Interviewer: The target is translationally controlled tumor protein homolog from flowering plants, possibly one domain of it, and the binder is a nanobody. Before we discuss individual residues, here are the two chains.

Target sequence: MLVYQDLLSGDELLSDSFTYKELENGVLWEVEGKWVTQGPVDVDIGANPSAEGGEDESVDDTAVKVVDIVDTFRLQEQPPFDKKSFVSYIKKYIKNLTAVLEPEKADEFKKGVEGATKFLLSKLKDLQFFVGESMKDDASVAFAYYKDGATNSTFLYFSHGLKEIKC
Starting nanobody: EVQLVESGGGLVQAGGSLRLSCAASGFTLSNQFAYWYRQAPGKEREWVAAINYNGGITYADSVKGRFTISRDNSKNTVYLQMNSLKPEDTAVYYCNVLAKIKPGRYLEYWGQGTQVTVSS

Backbone model:
């Protein structure tokens, strides 16, 4: 089993259980995220989950849904970026990633990252943003959106930010 | 109690228009995923349109350019404006909402459905 670990945070973000396609000359990996159903159970209610009343009313017909990638790797959804925040994040990410990549890989990333960034910017208002379980700042982000005609999400990763770990 | 109640269905001639409504109670629709599905007799339920949590909108190919999904947060309602209706649009239309309970986890709600019948 292969796990893809974030080079910047050490968090596990993906595995070979998920098929990816290459985009933007291999700079982006595209992975389908599927909704999976967890049984109708009360979710964690350690905090007051609703001050407005019972969460235990009639959940027999209600299923808990989660995206398989998010559930498997315990990805943490973040607030959306606006354009300014996204550009700032990407500039820091490029700097931090190229500092830890082997020179040949850093060159590959630099050649393709502009195209990948333009692709992400064209979808910016439709993106969801996920970070690894540790929620480390300025680490890799998995970007998710819905393609036309799809009810399942599409996840995008910067491939150069992922380290293959044999388990 | 959480409920989704669809309305606005009915009988219409081909080329006509209908506006479906899905009124939510017991939670707020803002920043939730909202979907319309339909099911024709003897067929599997098929997806029609979606608003994702940040307001992004997608459509099935079969309805692009004819149907418009929208959300009015002040009325806690999702709409499906259906124009240029065809007999093959005849189905029960269902509202489906994924309501976030915490990051990455959603409760799924379905309405009871509203019948749309398009005569030729």
């Amino acid at each position: 089993m292969l796990v893809y670990q974030d080079l910047l945070s050490g968090d596990e973000l993906l595995s070979d259980s998920f098929t990816y396609k290459e985009l933007e000359n291999g700079v982006l990996w595209e992975v389908e995220g599927k909704w999976v159903t967890q049984g109708p159970v009360d979710v964690d209610i350690g905090a007051n989950p609703s001050a407005e009343g019972g969460e235990d009313e009639s959940v027999d017909d209600t299923a808990v849904k989660v995206v398989d990638i998010v559930d498997t790797f315990r990805l943490q959804e973040q607030p959306p970026f606006d354009k300014k925040s996204f550009v700032s994040y990407i500039k820091k990410y490029i700097k931090n990633l190229t500092a830890v990549l082997e020179p040949e890989k850093a060159d590959e990333f630099k050649k393709g990252v502009e195209g990948a960034t333009k692709f992400l910017l064209s979808k910016l208002k439709d993106l969801q943003f996920f970070v690894g379980e540790s929620m480390k700042d300025d680490a890799s982000v998995a970007f998710a959106y819905y393609k036309d005609g799809a009810t399942n999400s599409t996840f995008l990763y910067f491939s150069h930010g992922l380290k293959e770990i044999k388990c | 109690e959480v409920q989704l109640v669809e309305s606005g269905g009915g009988l219409v001639q081909a080329g006509g228009s209908l506006r479906l409504s899905c009124a939510a109670s017991g939670f707020t629709l803002s920043n939730q995923f909202a979907y319309w599905y339909r099911q024709a007799p003897g067929k599997e339920r098929e997806w029609v349109a979606a608003i994702n949590y940040n307001g992004g909108i997608t459509y099935a190919d079969s309805v692009k350019g004819r149907f418009t999904i929208s959300r009015d947060n002040s009325k806690n309602t999702v709409y499906l404006q259906m124009n240029s209706l065809k007999p093959e649009d005849t189905a029960v239309y269902y509202c489906n909402v994924l309501a976030k309970i915490k990051p990455g986890r959603y409760l799924e709600y379905w309405g009871q459905g509203t019948q749309v019948t398009v005569s030729s």

How does the starting design sit on the target?

Designer: One caution first: the structures are models, and every change in binding is a prediction, not a measurement. In the model, the binder's CDR3 runs beside a target strand. Tyr106 and Glu108 share backbone hydrogen bonds with the target's Lys65 and Ala63, and Glu108 also forms a salt bridge with Lys65. Leu98 and Tyr106 rest against the target's Trp35, Leu107 covers Thr62 and Val64, and Tyr109 also meets Thr62. Lys100 and Arg105 pair with the target's acidic Glu77 and Asp71, and Arg105 hydrogen-bonds to Gln38.

The other side is held by CDR1, CDR2 and the framework. Phe33 touches the target's Trp35 and Tyr146, Asn52 also meets Tyr146, and Tyr53 lies on Gln128. Trp47 covers Gly149 and Thr151, Thr58 touches Asp148, and Lys64 forms a salt bridge with that same aspartate.

Interviewer: Start in CDR1. Do Phe33 to Asp and Tyr35 to Phe, made together, strengthen how the binder holds onto the target?

Designer: No, binding is predicted to get much weaker, so the template stays as it is. Phe33 packs against the target's Trp35 and Tyr146, while Tyr35 makes only light contact there and with Thr151. The model gives no reliable placement for the replacements. A plausible reason is that a charged Asp suits those aromatic neighbours poorly, but the pair can't be separated.

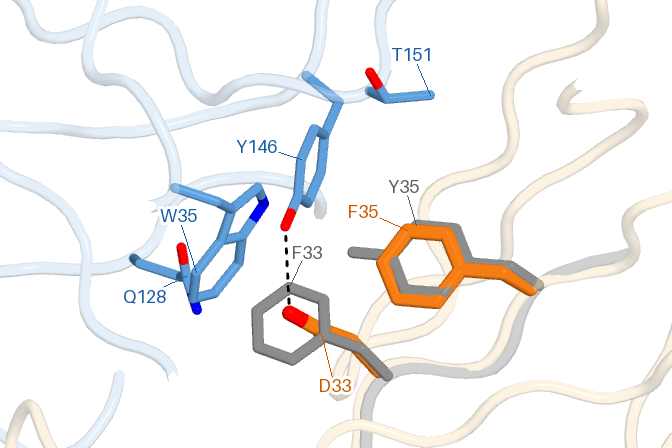
Binder mutations Phe33 to Asp and Tyr35 to Phe near the target's Trp35, Gln128, Tyr146 and Thr151; old side chains are gray, new ones orange and target residues blue. The close-ups each come from a single predicted structure, whose polar contacts are dashed; the discussion ignores those that don't recur across predictions.

Interviewer: Would Tyr106 to Phe, in CDR3, leave the binder binding any differently from the template?

Designer: Yes, more weakly, by prediction, and the template is kept. Tyr106 packs on the target's Trp35 and shares a backbone hydrogen bond with Lys65. Phe keeps the ring and loses only the hydroxyl, so the listed contacts don't explain the drop. The new side chain's position is too uncertain to help.

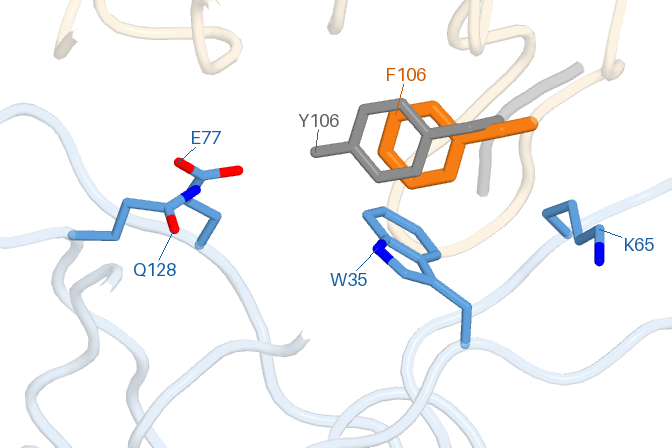
Binder mutation Tyr106 to Phe, with the target's Trp35, Lys65, Glu77 and Gln128.

Interviewer: I'm worried that a four-part variant, Phe33 to Trp, Leu107 to Ile, Glu108 to Asp and Tyr109 to Val, might wreck binding. Should I be?

Designer: Yes, binding is predicted to worsen greatly, and none of the four is carried forward. Phe33 sits on the target's Trp35 and Tyr146, Leu107 on Thr62 and Val64, and Tyr109 on Thr62, while Glu108 holds Ala63 and Lys65. The new contacts can't be read with confidence. Asp108 keeps the negative charge on a shorter side chain, which may reach Lys65 less well, but any of the four could be to blame.

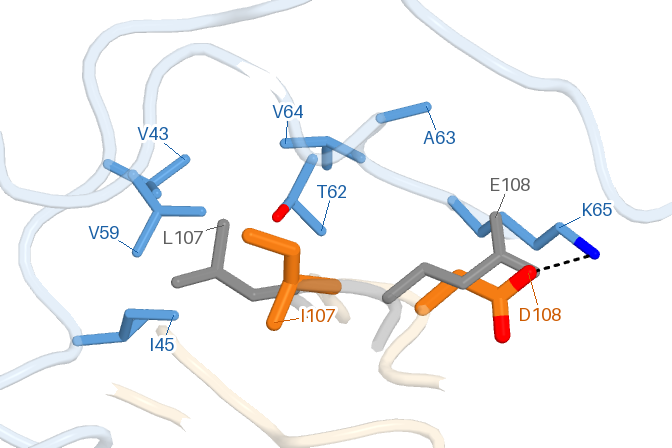
Binder mutations Glu108 to Asp and Leu107 to Ile, with the target's Val43, Ile45, Val59, Thr62, Ala63, Val64 and Lys65.

Interviewer: Does combining Tyr106 to Arg with Leu107 to Asn strengthen the binder's hold?

Designer: No, the predicted binding gets weaker, and the template stands. Tyr106 offers its ring to the target's Trp35 and its backbone to Lys65, and Leu107 covers Thr62 and Val64. Where the new side chains go is unclear. Arg106 would bring positive charge close to the target's Lys65, a likely source of repulsion, though Asn107 may matter too.

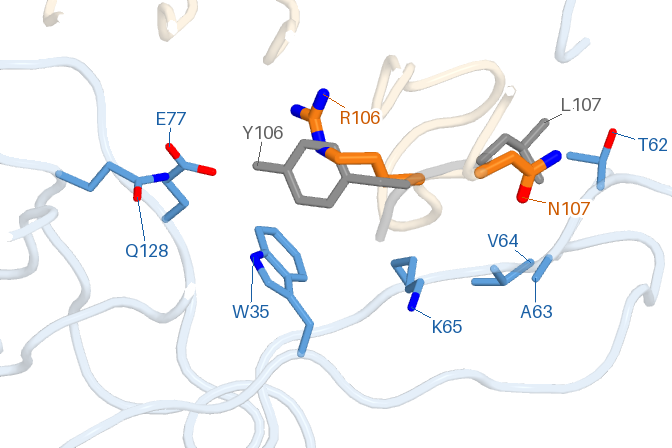
Binder mutations Tyr106 to Arg and Leu107 to Asn, the variant laid onto the earlier design's pose, with the target's Trp35, Thr62, Ala63, Val64, Lys65, Glu77 and Gln128.

Interviewer: Would Leu107 to Arg, on its own, make the binder bind any differently from the template?

Designer: Yes, more strongly, according to the prediction, so Arg107 enters the template. Leu107 covers the target's Thr62 and Val64. The Arg side chain still lies on Thr62 and adds a hydrogen bond to its backbone, while the binder's Ile101 now covers Val64. That extra polar contact may be what helps.

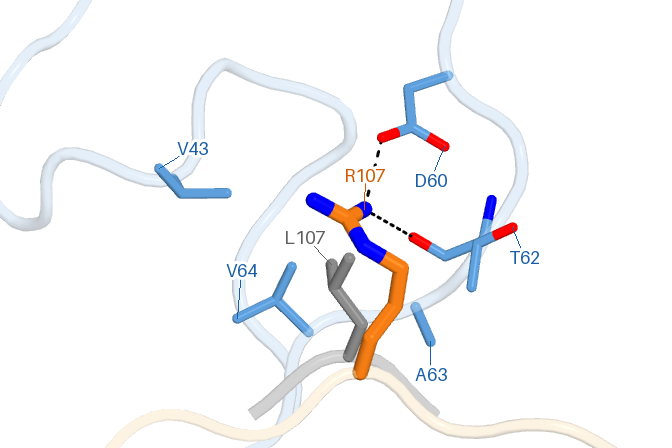
Binder mutation Leu107 to Arg, with the target's Val43, Asp60, Thr62, Ala63 and Val64.

Interviewer: I'm worried about Ile101 to Leu together with Tyr106 to Phe. Would they harm binding?

Designer: Yes, a large loss is predicted, and both are dropped. Ile101 covers the target's Val64, while Tyr106 has its place on Trp35 and its backbone link to Lys65. Neither new side chain is placed reliably. Both replacements are conservative, so the contacts don't explain so large a fall, nor do they show which mutation matters more.

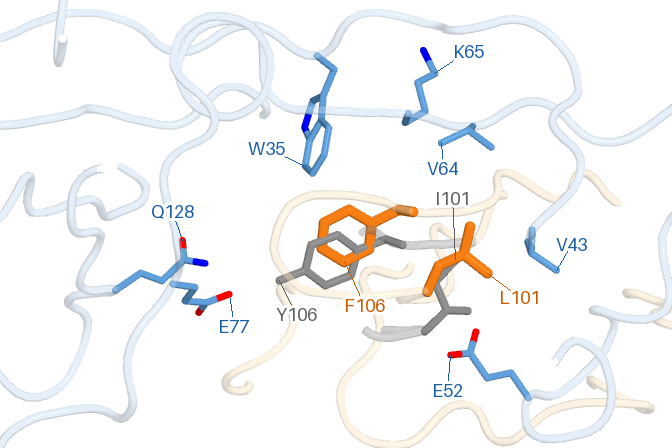
Binder mutations Tyr106 to Phe and Ile101 to Leu, with the target's Trp35, Val43, Glu52, Val64, Lys65, Glu77 and Gln128.

Interviewer: Does a variant with Gly56 to Thr, Ile57 to Val, Gly104 to Leu and Arg105 to Leu strengthen the grip?

Designer: No, binding is predicted to become much weaker, and the template is unchanged. In CDR2, Gly56 and Ile57 only graze the target's Asp126 and Asp148. In CDR3, Gly104 lies lightly near Lys65, Val66 and Glu77, while Arg105 packs on Val66 and forms a salt bridge with Asp71. The new arrangement is unresolved. Leu105 has no charge to offer Asp71, which may contribute, but four mutations share the result.

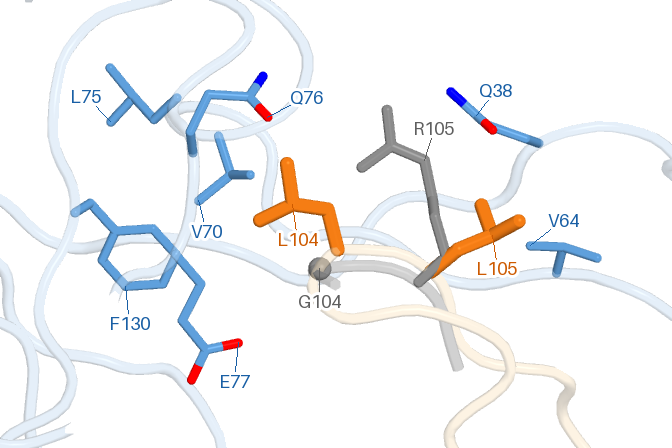
Binder mutations Gly104 to Leu and Arg105 to Leu, with the target's Gln38, Val64, Val70, Leu75, Gln76, Glu77 and Phe130.

Interviewer: Would Tyr35 to Pro and Ile101 to Phe leave the binder holding the target any differently?

Designer: Yes, more weakly, in the model's estimate, and neither is kept. Phe101 still covers the target's Val64, but Pro35 loses Tyr35's light contacts with Trp35 and Thr151. The whole pose shifts. Phe33 leaves Trp35, Asn52 leaves Tyr146, and Trp47 moves from Thr151 to Asp148. Tyr37 gains Thr151, but the binder's Asp61 comes close to the target's Asp148. Repulsion between those two acids may be part of the cost.

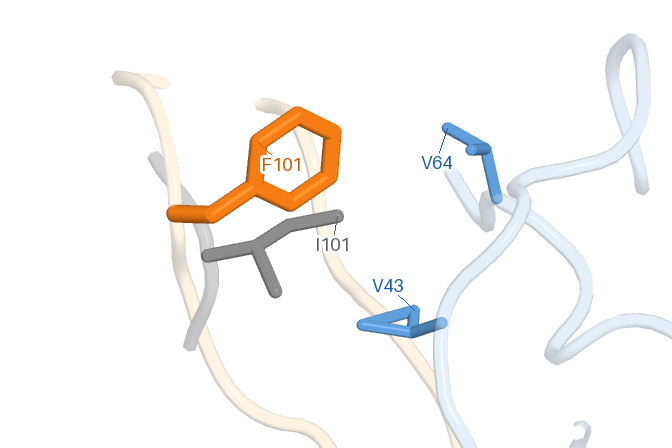
Binder mutation Ile101 to Phe, with the target's Val43 and Val64.

Interviewer: Next are Asn52 to Pro, Tyr53 to Ala, Asn54 to Asp and Leu98 to Val. I'm worried they might wreck binding. Should I be?

Designer: Yes, binding is predicted to worsen greatly, so all four are left out. Asn52 touches the target's Tyr146, Tyr53 lies on Gln128, Asn54's side chain hydrogen-bonds to the backbone of Leu127, and Leu98 packs on Trp35 and Lys65. The replacements' contacts are not dependable. Ala53 and Val98 are smaller than what they replace, so lost packing is a reasonable guess, though the blame can't be divided.

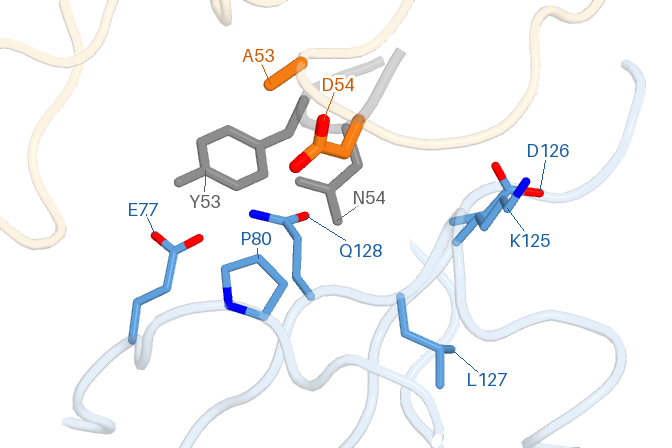
Binder mutations Asn54 to Asp and Tyr53 to Ala, the variant laid onto the earlier design's pose, with the target's Glu77, Pro80, Lys125, Asp126, Leu127 and Gln128.

Interviewer: Does Ile57 to Thr, alone in CDR2, strengthen binding?

Designer: No, it is predicted to weaken it, and Ile57 stays. Both Ile and Thr make only slight contact with the target's Asp148, so the interface contacts don't account for the loss.

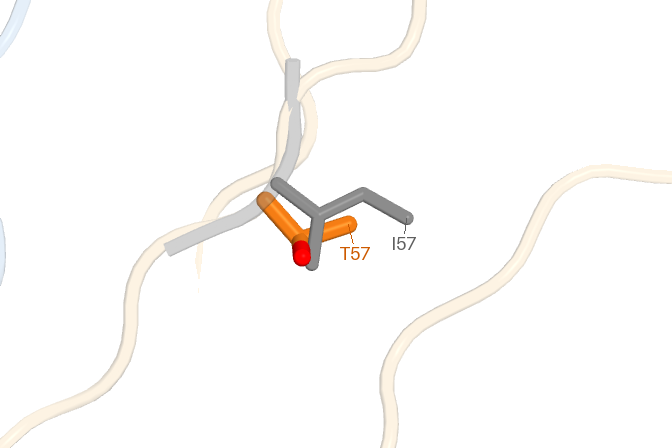
Binder mutation Ile57 to Thr, with no target residue close enough to be drawn.

Interviewer: Would Phe33 to Asn, Asn52 to Phe, Gly56 to Thr and Thr58 to Asn, made together, change how the binder binds relative to the template?

Designer: Yes, it is predicted to bind more strongly, and all four mutations join the template. Asn33 swaps Phe33's packing on the target's Trp35 and Tyr146 for a hydrogen bond to Tyr146, and Phe52 now packs on that tyrosine. Asn58 still touches Asp148, adds Gly149, and its side chain hydrogen-bonds to the backbone of Lys147 and Ala150. Thr56, like Gly56, only grazes Asp126. The pose shifts, with Ile101 leaving Val64 and Arg105 leaving Val66. Better aromatic packing by Phe52 may help, but the gain belongs to the group.

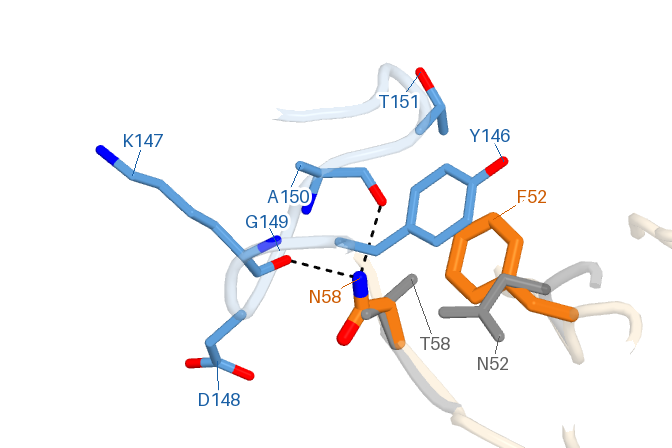
Binder mutations Thr58 to Asn and Asn52 to Phe, the old binder laid onto the new pose, with the target's Tyr146, Lys147, Asp148, Gly149, Ala150 and Thr151.

Interviewer: I'm worried about Tyr35 to Lys with Tyr106 to Asn. Is binding at risk?

Designer: Yes, the prediction is a large loss, and the template keeps both tyrosines. Tyr35 now packs on the target's Thr151, and Tyr106 lies across Trp35 and Lys65 while keeping its backbone hydrogen bond to Lys65. The variant's own contacts are unclear. Both mutations replace an aromatic ring with a polar chain, so lost packing is a fair inference, but not one that separates the two.

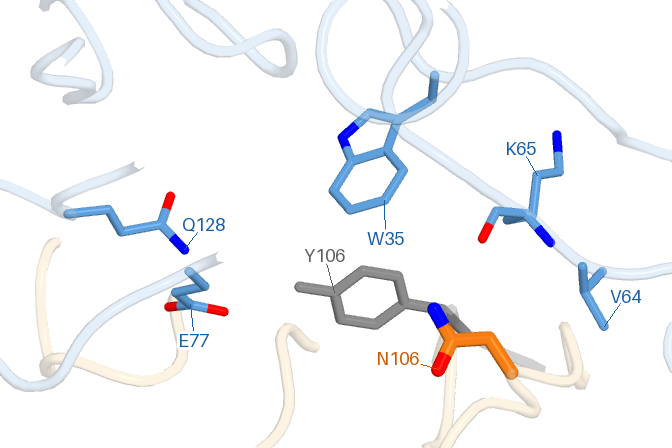
Binder mutation Tyr106 to Asn, the variant laid onto the earlier design's pose, with the target's Trp35, Val64, Lys65, Glu77 and Gln128.

Interviewer: Does Phe52 to Ser, by itself, strengthen the binder's hold?

Designer: No, binding is predicted to become much weaker, and Phe52 remains. Phe52 packs on the target's Tyr146. Ser52 isn't placed reliably, but it is small and has no ring, so it probably gives up that packing. Here the loss does belong to a single mutation.

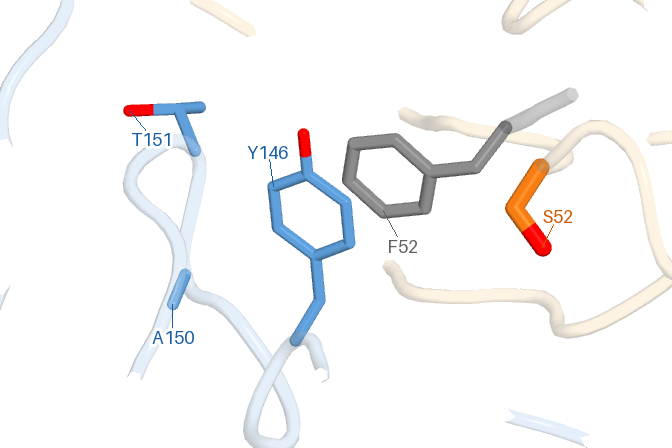
Binder mutation Phe52 to Ser, with the target's Tyr146, Ala150 and Thr151.

Interviewer: Would Tyr35 to Ile, Asn58 to Tyr, Leu98 to Arg and Arg105 to Lys leave binding any different?

Designer: Yes, much weaker, by prediction, and the template holds. Tyr35 packs on the target's Thr151, Leu98 on Trp35 and Lys65, and Arg105 hydrogen-bonds to Gln38. Asn58 touches Asp148 and Gly149 and bonds to the backbone of Lys147 and Ala150. The new contacts are uncertain. Arg98 would place positive charge beside the target's Lys65, a likely problem, though the other three may contribute.

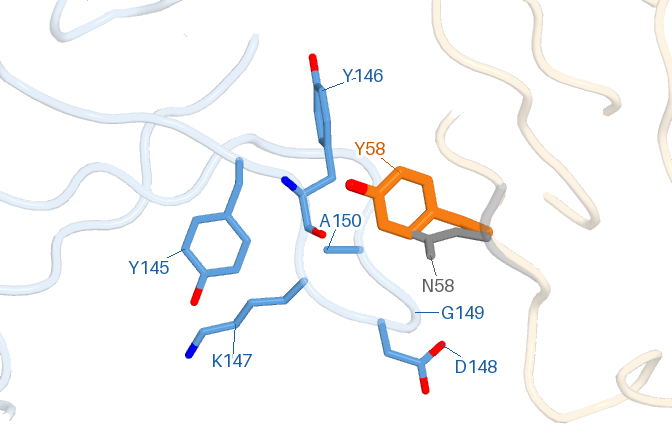
Binder mutation Asn58 to Tyr, the variant laid onto the earlier design's pose, with the target's Tyr145, Tyr146, Lys147, Asp148, Gly149 and Ala150.

Interviewer: I'm worried that Phe52 to Asp might wreck binding. Should I be?

Designer: Yes, a large drop is predicted, and Phe52 is retained. It packs on the target's Tyr146, whereas Asp52 has no settled position in the model. Asp is charged and lacks a ring, so it is probably a poor partner for that tyrosine.

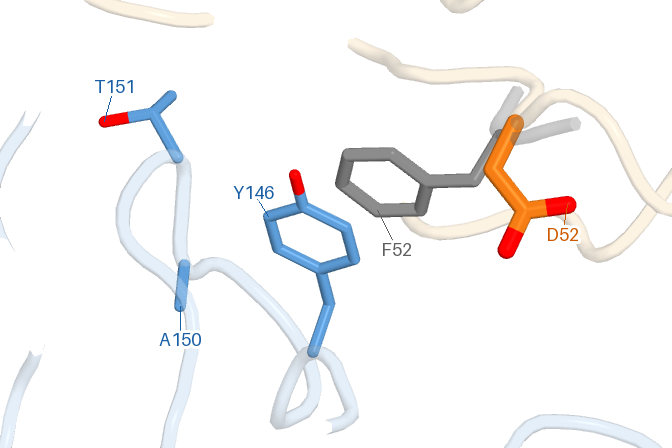
Binder mutation Phe52 to Asp, with the target's Tyr146, Ala150 and Thr151.

Interviewer: Does pairing Phe52 to Leu with Tyr53 to His strengthen the grip?

Designer: No, it is predicted to weaken it greatly, and the template is unchanged. Leu52 still packs on the target's Tyr146. His53 stays on Gln128 and adds a hydrogen bond to it, but loses Tyr53's contact with Tyr146. As the pose shifts, Asn54 gains a hydrogen bond to the backbone of Asp126 and Arg105 gains Val66, while Asn33 loses its bond to Tyr146. Less aromatic packing around Tyr146 may outweigh the gains, but the two mutations can't be told apart.

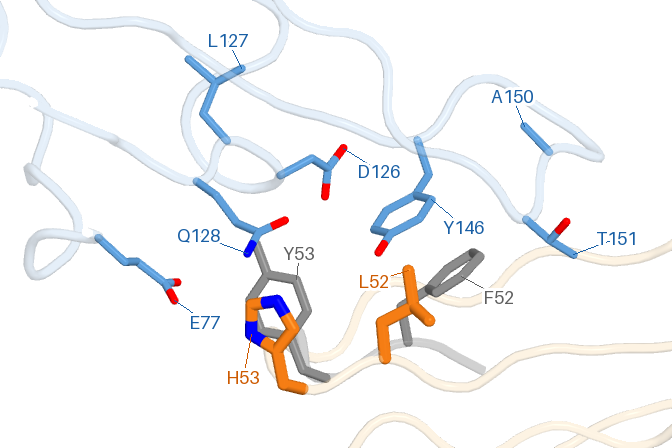
Binder mutations Tyr53 to His and Phe52 to Leu, with the target's Glu77, Asp126, Leu127, Gln128, Tyr146, Ala150 and Thr151.

Interviewer: Would Ala34 to Ser in CDR1 and Arg107 to Leu in CDR3 make the binder bind any differently from the template?

Designer: Yes, more strongly, the prediction says, and both enter the template, returning position 107 to its original Leu. In this template, Arg107 has already lost its hydrogen bond to the target's Thr62 and only brushes Asp60, Ala63 and Val64. Leu107 touches Thr62, Ala63 and Val64 just as lightly. Neither Ala34 nor Ser34 meets the target steadily. The pose shifts, but these contacts don't explain the gain.

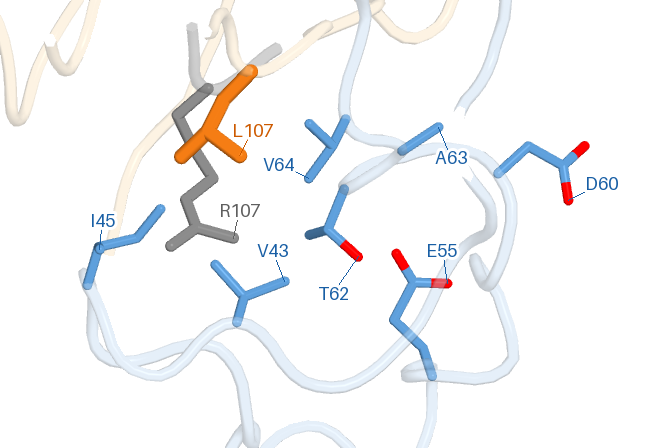
Binder mutation Arg107 to Leu, with the target's Val43, Ile45, Glu55, Asp60, Thr62, Ala63 and Val64.

Interviewer: I'm worried about Tyr53 to Ser with Lys100 to Met. Do they endanger binding?

Designer: No, together they are predicted to enhance it, and both are carried forward. That is surprising from the contacts. Ser53 only skims the target's Gln128, where Tyr53 packed on it and Tyr146, and Met100 gives up Lys100's salt bridge with Glu77. Asn33's bond to Tyr146, Tyr35's packing on Thr151 and Glu108's backbone bond to Ala63 also go. The one listed gain is Asn54's side-chain hydrogen bond to the backbone of Asp126, which hardly explains the result by itself.

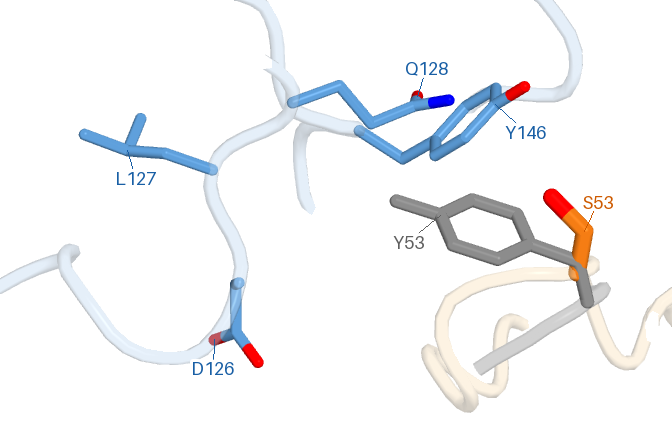
Binder mutation Tyr53 to Ser, with the target's Asp126, Leu127, Gln128 and Tyr146.

Interviewer: Which design is best overall, and what sets it apart from the start?

Designer: This last template is. It carries Phe33 to Asn, Ala34 to Ser, Asn52 to Phe, Tyr53 to Ser, Gly56 to Thr, Thr58 to Asn and Lys100 to Met. It is predicted to bind far more strongly than the start, with a confidently modelled interface, though real binding remains unknown.

Final nanobody: EVQLVESGGGLVQAGGSLRLSCAASGFTLSNQNSYWYRQAPGKEREWVAAIFSNGTINYADSVKGRFTISRDNSKNTVYLQMNSLKPEDTAVYYCNVLAMIKPGRYLEYWGQGTQVTVSS

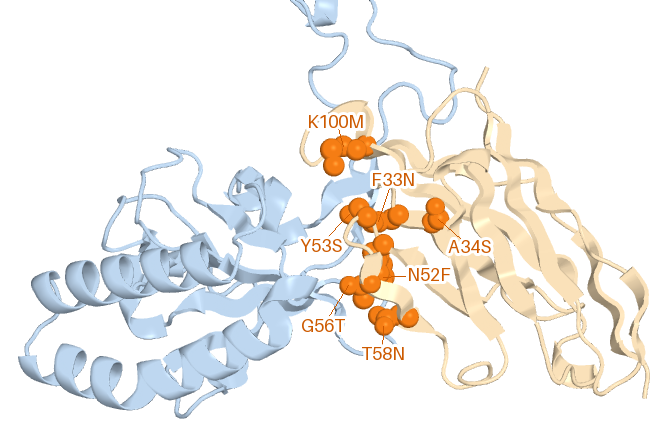
The whole final complex, with the target pale blue, the binder pale orange and the side chains that differ from the start as orange spheres.

Interviewer: So what does this target want from a binder?

Designer: The predictions favor an aromatic side chain at position 52, against the target's Tyr146. Ser and Asp each fail there alone, and Leu fails alongside a change at 53. They favor Tyr at 106, over Trp35 and Lys65: even Phe alone is predicted to be weaker, and Arg and Asn lose in combinations. Leu98 serves the same patch, and its Val and Arg replacements appear only in losing groups.

Asn suits position 58, where its side chain reaches the backbone of Lys147 and Ala150, and position 54, where it reaches that of Asp126. Support for both comes from grouped mutations. Charge matching also looks sensible: Lys64 faces the target's Asp148, and Glu108 faces Lys65. Keep Ile57, although its contacts don't say why.

Some positions are more forgiving. Position 107 accepts Leu or Arg depending on the template, and Ser53 and Met100 are tolerated together despite losing contacts. What to avoid is small or charged residues against Tyr146, added positive charge beside Lys65, and the assumption that more contacts always mean stronger predicted binding.